Scientist: The target is a 2'-5' RNA ligase family protein from Alphaproteobacteria: MLVIVSRLDIGAADRKWIEGIRRDHDPQRAIIDAHFTHVFPFAFSSTAEVISHAATIAASTDVVTFQLSKAAAVRDATAPRSLVFLLPTEGELEIRRLHDRLYSGVLAPMLRADIPFVSHVTVAAFDRNDEAERMARELEPFNTQGKLTAMDLLEFDGATVTELHRFQFR

The starting binder is a nanobody, numbered sequentially along its chain: EVQLVESGGGLVQAGESLRLSCAASGSLDKFIQAGWYRQPPGKQREGVAAIKYDGSTSYAESVKGRFAISKANAKNTVYLQMNSLRPEDTAVYYCKVWEDKKTYWGQGTQVTVSS

Backbone model:
């Protein structure tokens, strides 16, 4: 399975805070660090075509300045669990535009129309929704400012993540 | 084990100021974050202000511009300066400190703002 993400360029205190939450509550903590997902997991026959497409999009994408300052509990569409998201209060439109541009050309058929896009950073998963809601309330107030300077094409085999290519933004 | 003791609560009139203090029994240099939370009568506890170990601060929208969180690491104390108090600020105020693996809560201090 392939995926396209951006990792966070954030200050040390914010990184320690986010990764500390994830260490205790995020099943993916050991697989990948905190990130935005731009293109959700998909199967594709030609990695070279994906790389060429993503490189074109990245070449016309400016560095995204963002602020995370809201948290929400969200029921996972794919598993019986609830997630805690950190949501961008600045940079959301830029991230949405990047997502929309990536789901064009060779990747247009990969768009999952049944899952609405919400730009987010996942920090926790809980079996119970009330626990996720409590965490989301108790995480606020916070203010994490940062940048997205690149995106990564990753391969996920069920247990490990392999970085196939990094695309710098302009 | 870290113990937190809040002080500075009381009864004040609307428009007045209060300063809450939270004395920690351990060093604040080692904590990732400290914060103030409040529980208004009949409502769930809500976040008010937070300060990370690097000094960066965050505020609930309802208190932004009126309240200021700070810390004095040499005194192991976190402060909440509350200005321009309103009746809706009436609550029990709790100090919270998050050390990497553990969260500690104080016992709370009552703040009552009369109109």
């Amino acid at each position: 399975m392939l995926v396209i993400v951006s990792r966070l360029d954030i200050g040390a205190a914010d990184r320690k805070w986010i990764e500390g939450i994830r260490r205790d509550h995020d099943p993916q903590r050991a697989i990948i660090d905190a990130h935005f997902t731009h293109v959700f997991p998909f199967a594709f026959s030609s990695t070279a075509e994906v790389i060429s497409h993503a490189a074109t999009i990245a070449a016309s994408t400016d560095v995204v300045t963002f602020q995370l300052s809201k948290a929400a509990a969200v029921r996972d569409a794919t598993a019986p669990r609830s997630l805690v998201f950190l949501l961008p209060t600045e940079g959301e439109l830029e991230i949405r535009r990047l997502h929309d541009r990536l789901y064009s050309g060779v990747l247009a058929p990969m768009l999952r129309a049944d899952i609405p896009f919400v730009s987010h950073v996942t920090v926790a998963a809980f079996d119970r929704n009330d626990e996720a809601e409590r965490m989301a309330r108790e995480l606020e107030p916070f203010n994490t400012q940062g940048k997205l300077t690149a995106m990564d094409l990753l391969e996920f085999d069920g247990a490990t993540v392999t970085e196939l290519h990094r695309f710098q933004f302009r | 084990e870290v113990q937190l003791v809040e002080s500075g609560g009381g009864l004040v009139q609307a428009g007045e100021s209060l300063r809450l203090s939270c004395a920690a029994s351990g060093s604040l240099d080692k904590f990732i974050q400290a914060g103030w939370y409040r529980q208004p009568p009949g409502k769930q506890r809500e976040g008010v202000a937070a300060i990370k170990y690097d000094g960066s601060t965050s505020y609930a929208e309802s208190v932004k511009g009126r309240f200021a969180i700070s810390k004095a690491n040499a005194k192991n104390t976190v402060y909440l300066q509350m200005n321009s108090l309103r009746p809706e600020d009436t609550a029990v105020y709790y100090c919270k400190v998050w050390e990497d693996k553990k969260t500690y809560w104080g016992q709370g201090t009552q703040v009552t703002v009369s109109s």

How does it sit?

Colleague: Against the target's helical residues A13, D14, K16, W17 and R23, and along its R137 to N143 stretch, where a helix runs into a loop. The binder's CDR1 and CDR3 meet W17, CDR2 spans A13 and the loop, and framework Y37 and Q44 hydrogen-bond to the target's E138 backbone and R137. All structures and outcomes here are model predictions, untested by experiment.

Scientist: Take A50V, S58V and W98Q. In CDR2, A50 grazes the target's P141, while S58 lies against P141 and F142 and hydrogen-bonds to N143's backbone. CDR3's W98 covers the target's W17, G20 and I21. Keep or drop?

Colleague: Either way; predicted binding hardly shifts, so the start remains the running best. Both valines rest against the target loop, but Q98 only brushes W17. Gains and losses may cancel.

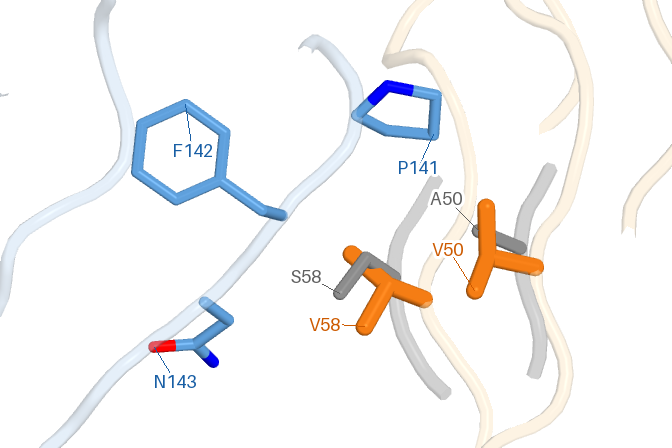
S58V and A50V beside target P141, F142 and N143, with old side chains gray, new ones orange and target residues blue. In every panel, a dashed line is a polar contact in that particular model; a bond that most other predictions lack is treated as absent in the text.

Scientist: Next are S58Q, D100Q and K101W. S58 holds the target loop; in CDR3, D100 salt-bridges the target's R23 and K101 skims it. What happens to the bound state?

Colleague: It is predicted to be greatly destabilised, with no reliable placement. Removing the charge facing R23 could matter, as could the added bulk.

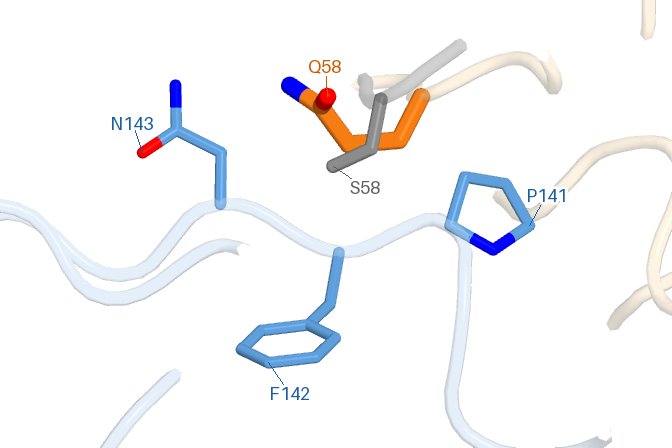
S58Q with target P141, F142 and N143.

Scientist: With S58T and K101D, at those same loop and R23 contacts, does the binder become less sticky?

Colleague: No, about equally sticky in the model. T58 fits against the loop and D101 salt-bridges R23, but the binder's Q33 loses its hydrogen bond to target W17. A new charge pair doesn't guarantee a gain.

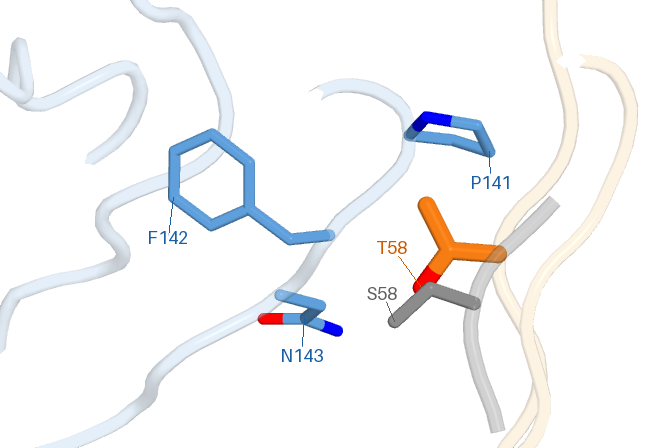
S58T with target P141, F142 and N143.

Scientist: Consider I32L, Q33F and K52W. In CDR1, I32 touches the target's K16 and W17, and Q33 bonds to W17. CDR2's K52 lies across A13, D14 and W17, salt-bridging D14. Would you keep this mutant?

Colleague: Drop it; predicted binding suffers badly, and no convincing pose emerges. The new aromatic rings may crowd W17, though no swap is tested separately.

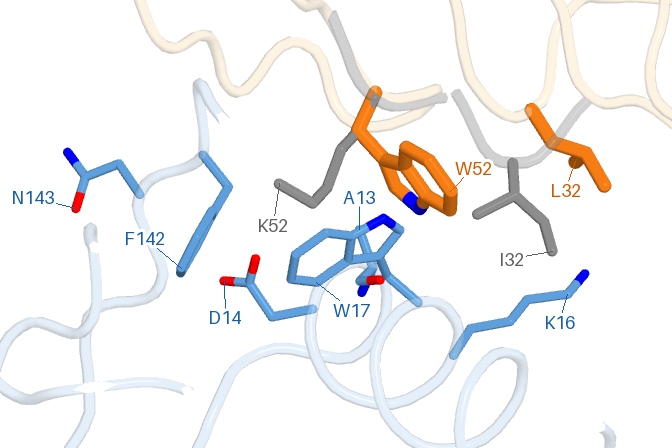
K52W and I32L laid onto the earlier pose, with target A13, D14, K16 and W17.

Scientist: And K52L alone, replacing that lysine paired with D14? How does the bound state respond?

Colleague: It is stabilised in the prediction, making this the running best. L52 still touches the target's A13, D14 and W17, although the salt bridge and Q33's hydrogen bond go. Leucine probably suits the nonpolar alanine and tryptophan surfaces, and costs less to strip of water than lysine.

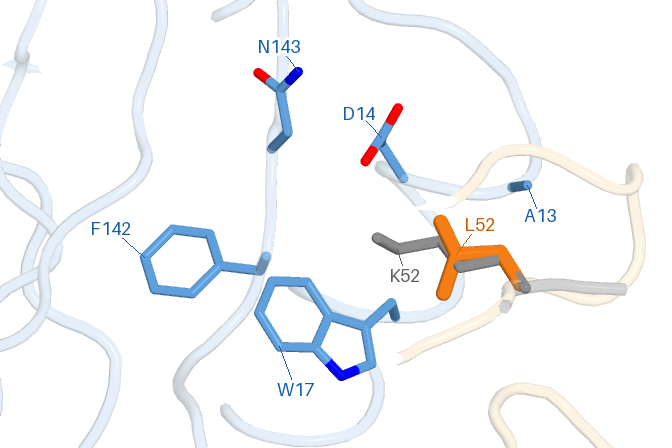
K52L with target A13, D14 and W17.

Scientist: On that background, try D54F and K101N. CDR2's D54 touches the target's A13, and K101 now leans on R23. Less sticky?

Colleague: Yes, far less by prediction, with no dependable pose. Phenylalanine may fit poorly beside A13, but the asparagine could also be responsible.

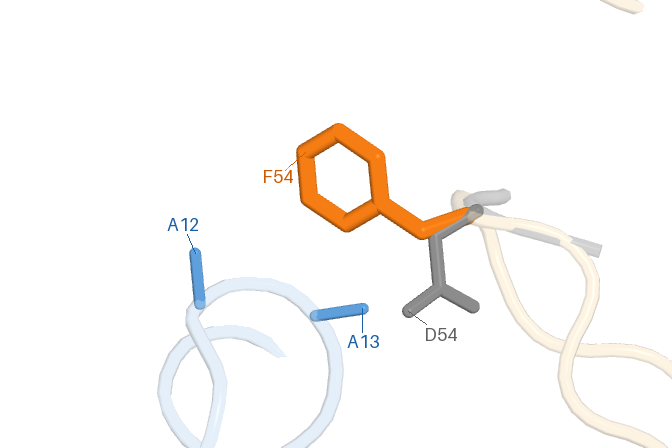
D54F laid onto the earlier pose, near target A12 and A13.

Scientist: What about L52M and K101A, changing the leucine over target A13, D14 and W17 and the lysine against R23? Keep or drop?

Colleague: Either way; computed binding is about level, so the running best stands. M52 retains A13 and W17, while A101 only grazes the target's R23 and D24. Another flexible nonpolar chain seems acceptable at 52, and K101 looks dispensable.

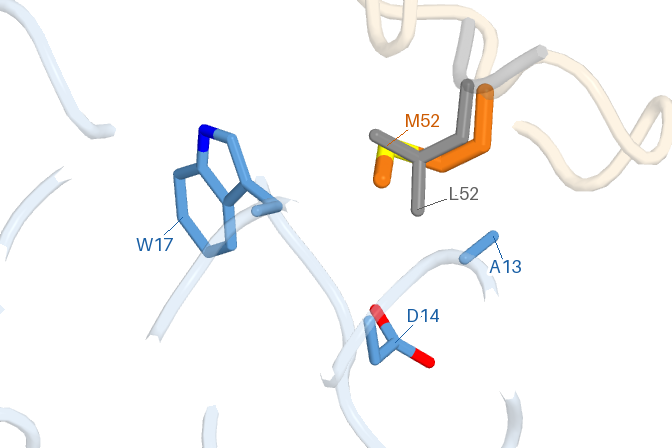
L52M with target A13, D14 and W17.

Scientist: Now Y53R and S58D. CDR2's Y53 rests on the target's A13; S58 touches P141 and F142, here bonding to P141's backbone. What is the effect on the bound state?

Colleague: A large predicted destabilisation, leaving the placement uncertain. Both swaps put charge against largely nonpolar surfaces, which may be costly.

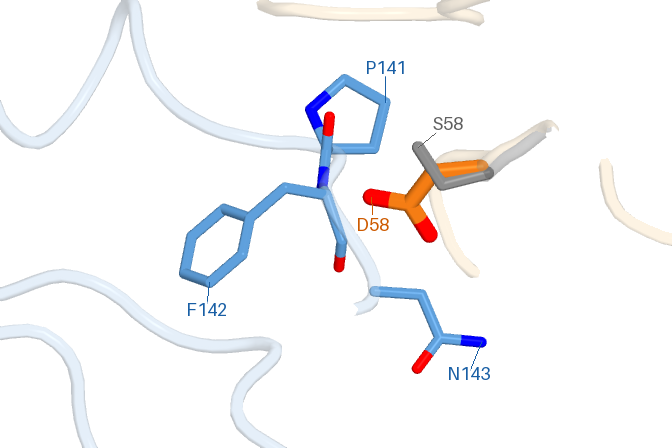
S58D laid onto the earlier pose, with target P141, F142 and N143.

Scientist: Take S58M, K96H and D100E. S58 bonds to the loop, CDR3's K96 just reaches the target's E138, and D100 pairs with R23. Does stickiness fall?

Colleague: Yes, sharply in the model, which finds no trustworthy pose. Methionine may be too long for the loop site, but the cause is unresolved.

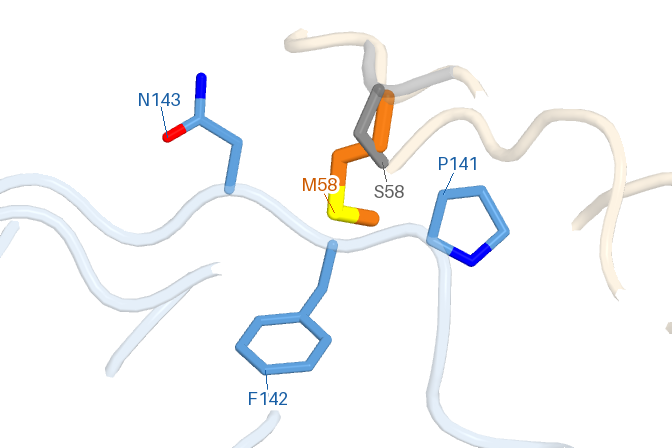
S58M laid onto the earlier pose, with target P141, F142 and N143.

Scientist: Then Q33R and W98E. Q33 lies against the target's W17, and W98 covers W17, G20 and I21. Would you keep them?

Colleague: Keep them; predicted binding improves, and they join L52 in the running best. R33 stays against W17 and hydrogen-bonds to the target's backbone at L139 and P141, while E98 hydrogen-bonds to W17. Arginine's reach plausibly ties both target segments together, and glutamate can accept a bond from the indole NH. The credit belongs to the pair.

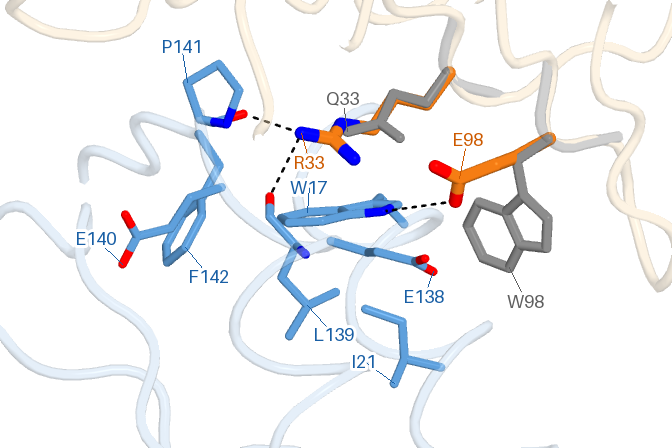
Q33R and W98E with target W17, I21 and E138 through F142.

Scientist: Next, L52V and S58G. L52 spans target A13, D14 and W17, and S58 bonds to P141's backbone. How does the bound state fare?

Colleague: It is strongly destabilised in the prediction, without a credible pose. Valine shortens the reach, and glycine removes a side chain and loosens the backbone; either could hurt.

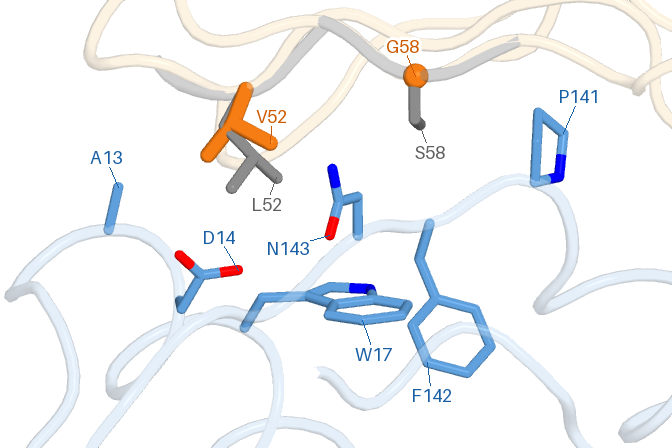
L52V and S58G laid onto the earlier pose, with target A13, D14, W17 and P141 through N143.

Scientist: Suppose it's L52I with S58G, at those same helix and loop contacts. Less sticky than the running best?

Colleague: Yes, predicted to be much less, again with no settled pose. Isoleucine matches leucine's size, so lost volume at 52 isn't the whole explanation. Branching next to the backbone, or the shared glycine, may be at fault.

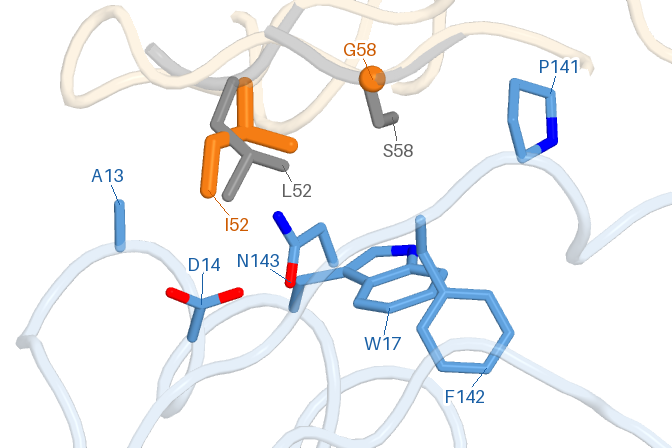
L52I and S58G laid onto the earlier pose, with target A13, D14, W17 and P141 through N143.

Scientist: And L52K with S58D, replacing the leucine over W17 and the serine on the loop? Keep or drop?

Colleague: Drop it; predicted binding suffers. K52 regains the salt bridge to target D14 but misses W17, consistent with nonpolar contact mattering more there. D58 sits against the loop and bonds to N143's backbone, so aspartate doesn't always abolish the pose.

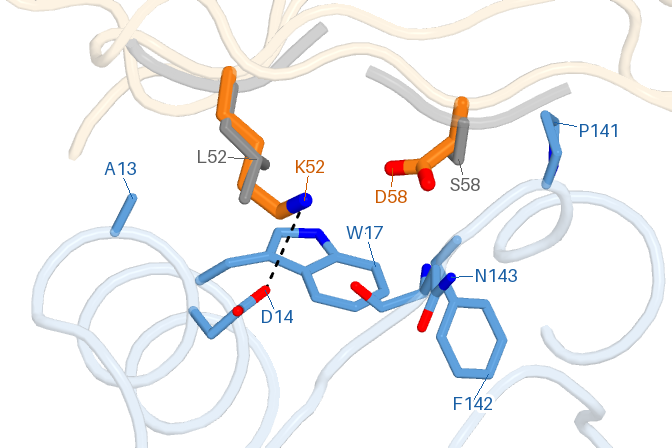
S58D and L52K with target A13, D14, W17 and P141 through N143.

Scientist: Consider F31M, E99F and D100E. CDR1's F31 and CDR3's E99 have no lasting target contact; D100 salt-bridges the target's R23 and bonds to it through its backbone. What does that do to the bound state?

Colleague: The model has it stabilised, and all three enter the running best. The longer E100 salt-bridges the target's K16 instead, keeping the backbone bond to R23. The binder's K96 gains a bond to E138's backbone, and S58's bond moves from P141 to N143. M31 and F99 still make no steady contact, though they could shape the binder's loops. D100E also appeared in a mutant that lost its pose, so it can't take sole credit.

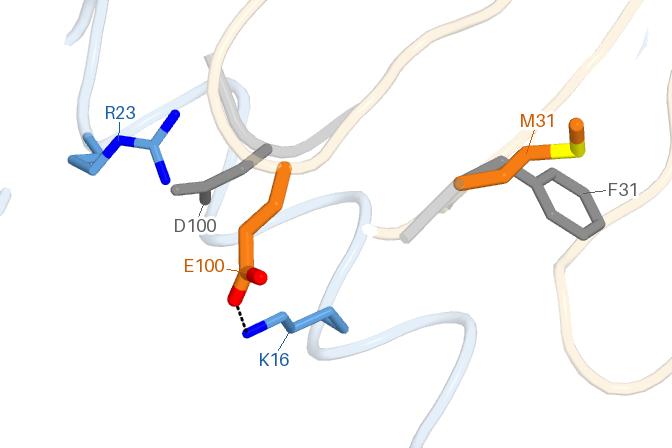
D100E and F31M with target K16 and R23.

Scientist: Try I32V, A50I and Y59I. I32 touches the target's K16 and W17, while CDR2's A50 and Y59 skim P141. Does the binder get less sticky?

Colleague: Yes, less sticky by prediction. V32 keeps its partners and I50 presses on P141, with I59 still marginal. But L52 loses W17 and K96 loses its bond to E138, suggesting that the swaps disturb neighbouring contacts.

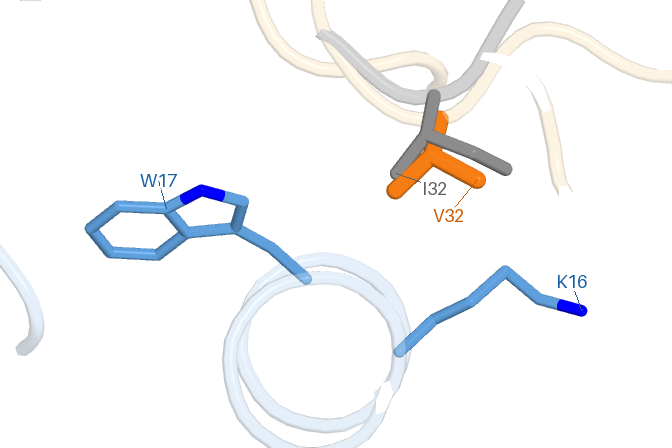
I32V with target K16 and W17.

Scientist: Now R33K, L52V and Y53F. R33 touches target W17 and bonds to the L139 and P141 backbone, L52 spans A13, D14 and W17, and Y53 meets A13 and K16. Would you keep this mutant?

Colleague: Drop it; predicted binding suffers greatly. K33 loses the L139 bond, V52 reaches only A13, and E100's bridge to K16 disappears. F53 retains tyrosine's contacts. Lysine's smaller head group and valine's shorter reach are the likelier causes.

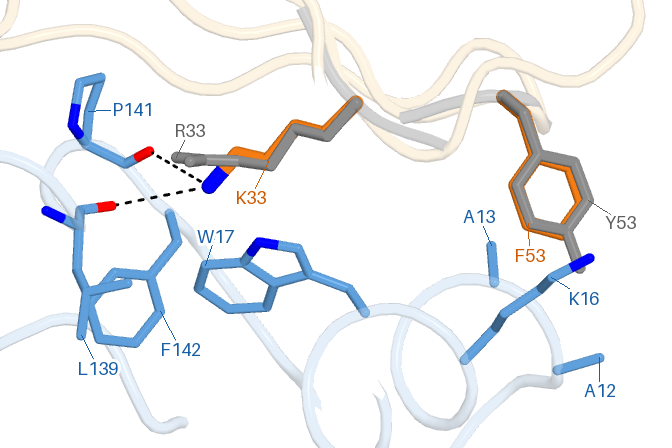
R33K and Y53F with target A13, K16, W17, L139 and P141.

Scientist: Which design comes out best overall?

Colleague: The one carrying F31M, Q33R, K52L, W98E, E99F and D100E. It is predicted to bind far better than the start, with a confidently modelled interface: EVQLVESGGGLVQAGESLRLSCAASGSLDKMIRAGWYRQPPGKQREGVAAILYDGSTSYAESVKGRFAISKANAKNTVYLQMNSLRPEDTAVYYCKVEFEKKTYWGQGTQVTVSS

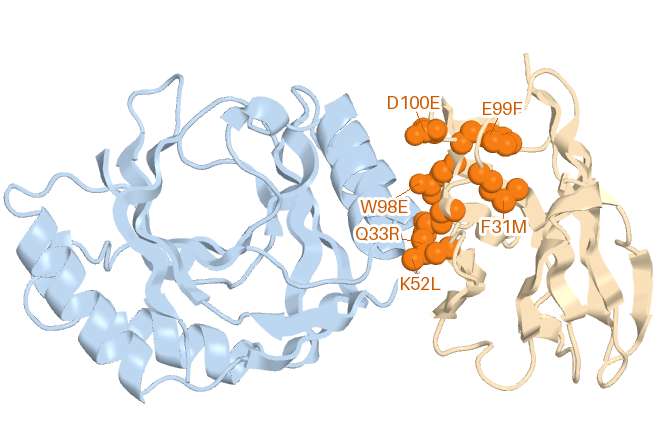
The whole final complex, target pale blue and binder pale orange, with side chains that differ from the start as orange spheres.

Scientist: So what does this target want from a binder?

Colleague: The predictions favor surrounding its W17 with the binder's I32, leucine or perhaps methionine at 52, and arginine at 33 together with glutamate at 98. The arginine also anchors the target backbone at L139 and P141. They favor an acid at 100 facing the target's K16 or R23, and a small side chain at 58 against P141 to N143, with serine retained and threonine or valine tolerated. In the best design, the binder's Y53 and D54 cover A13, while Y37, Q44, R45, K96 and W105 engage the target's R137 and E138.

The changes to avoid are less certain, because they came in combinations: bulky rings at binder positions 33, 52 and 54, valine or isoleucine at 52, and glycine, aspartate or long chains at 58. The clearest lesson comes from K52L alone: at position 52, the predictions favor nonpolar contact with the target's A13 and W17 over a salt bridge to D14.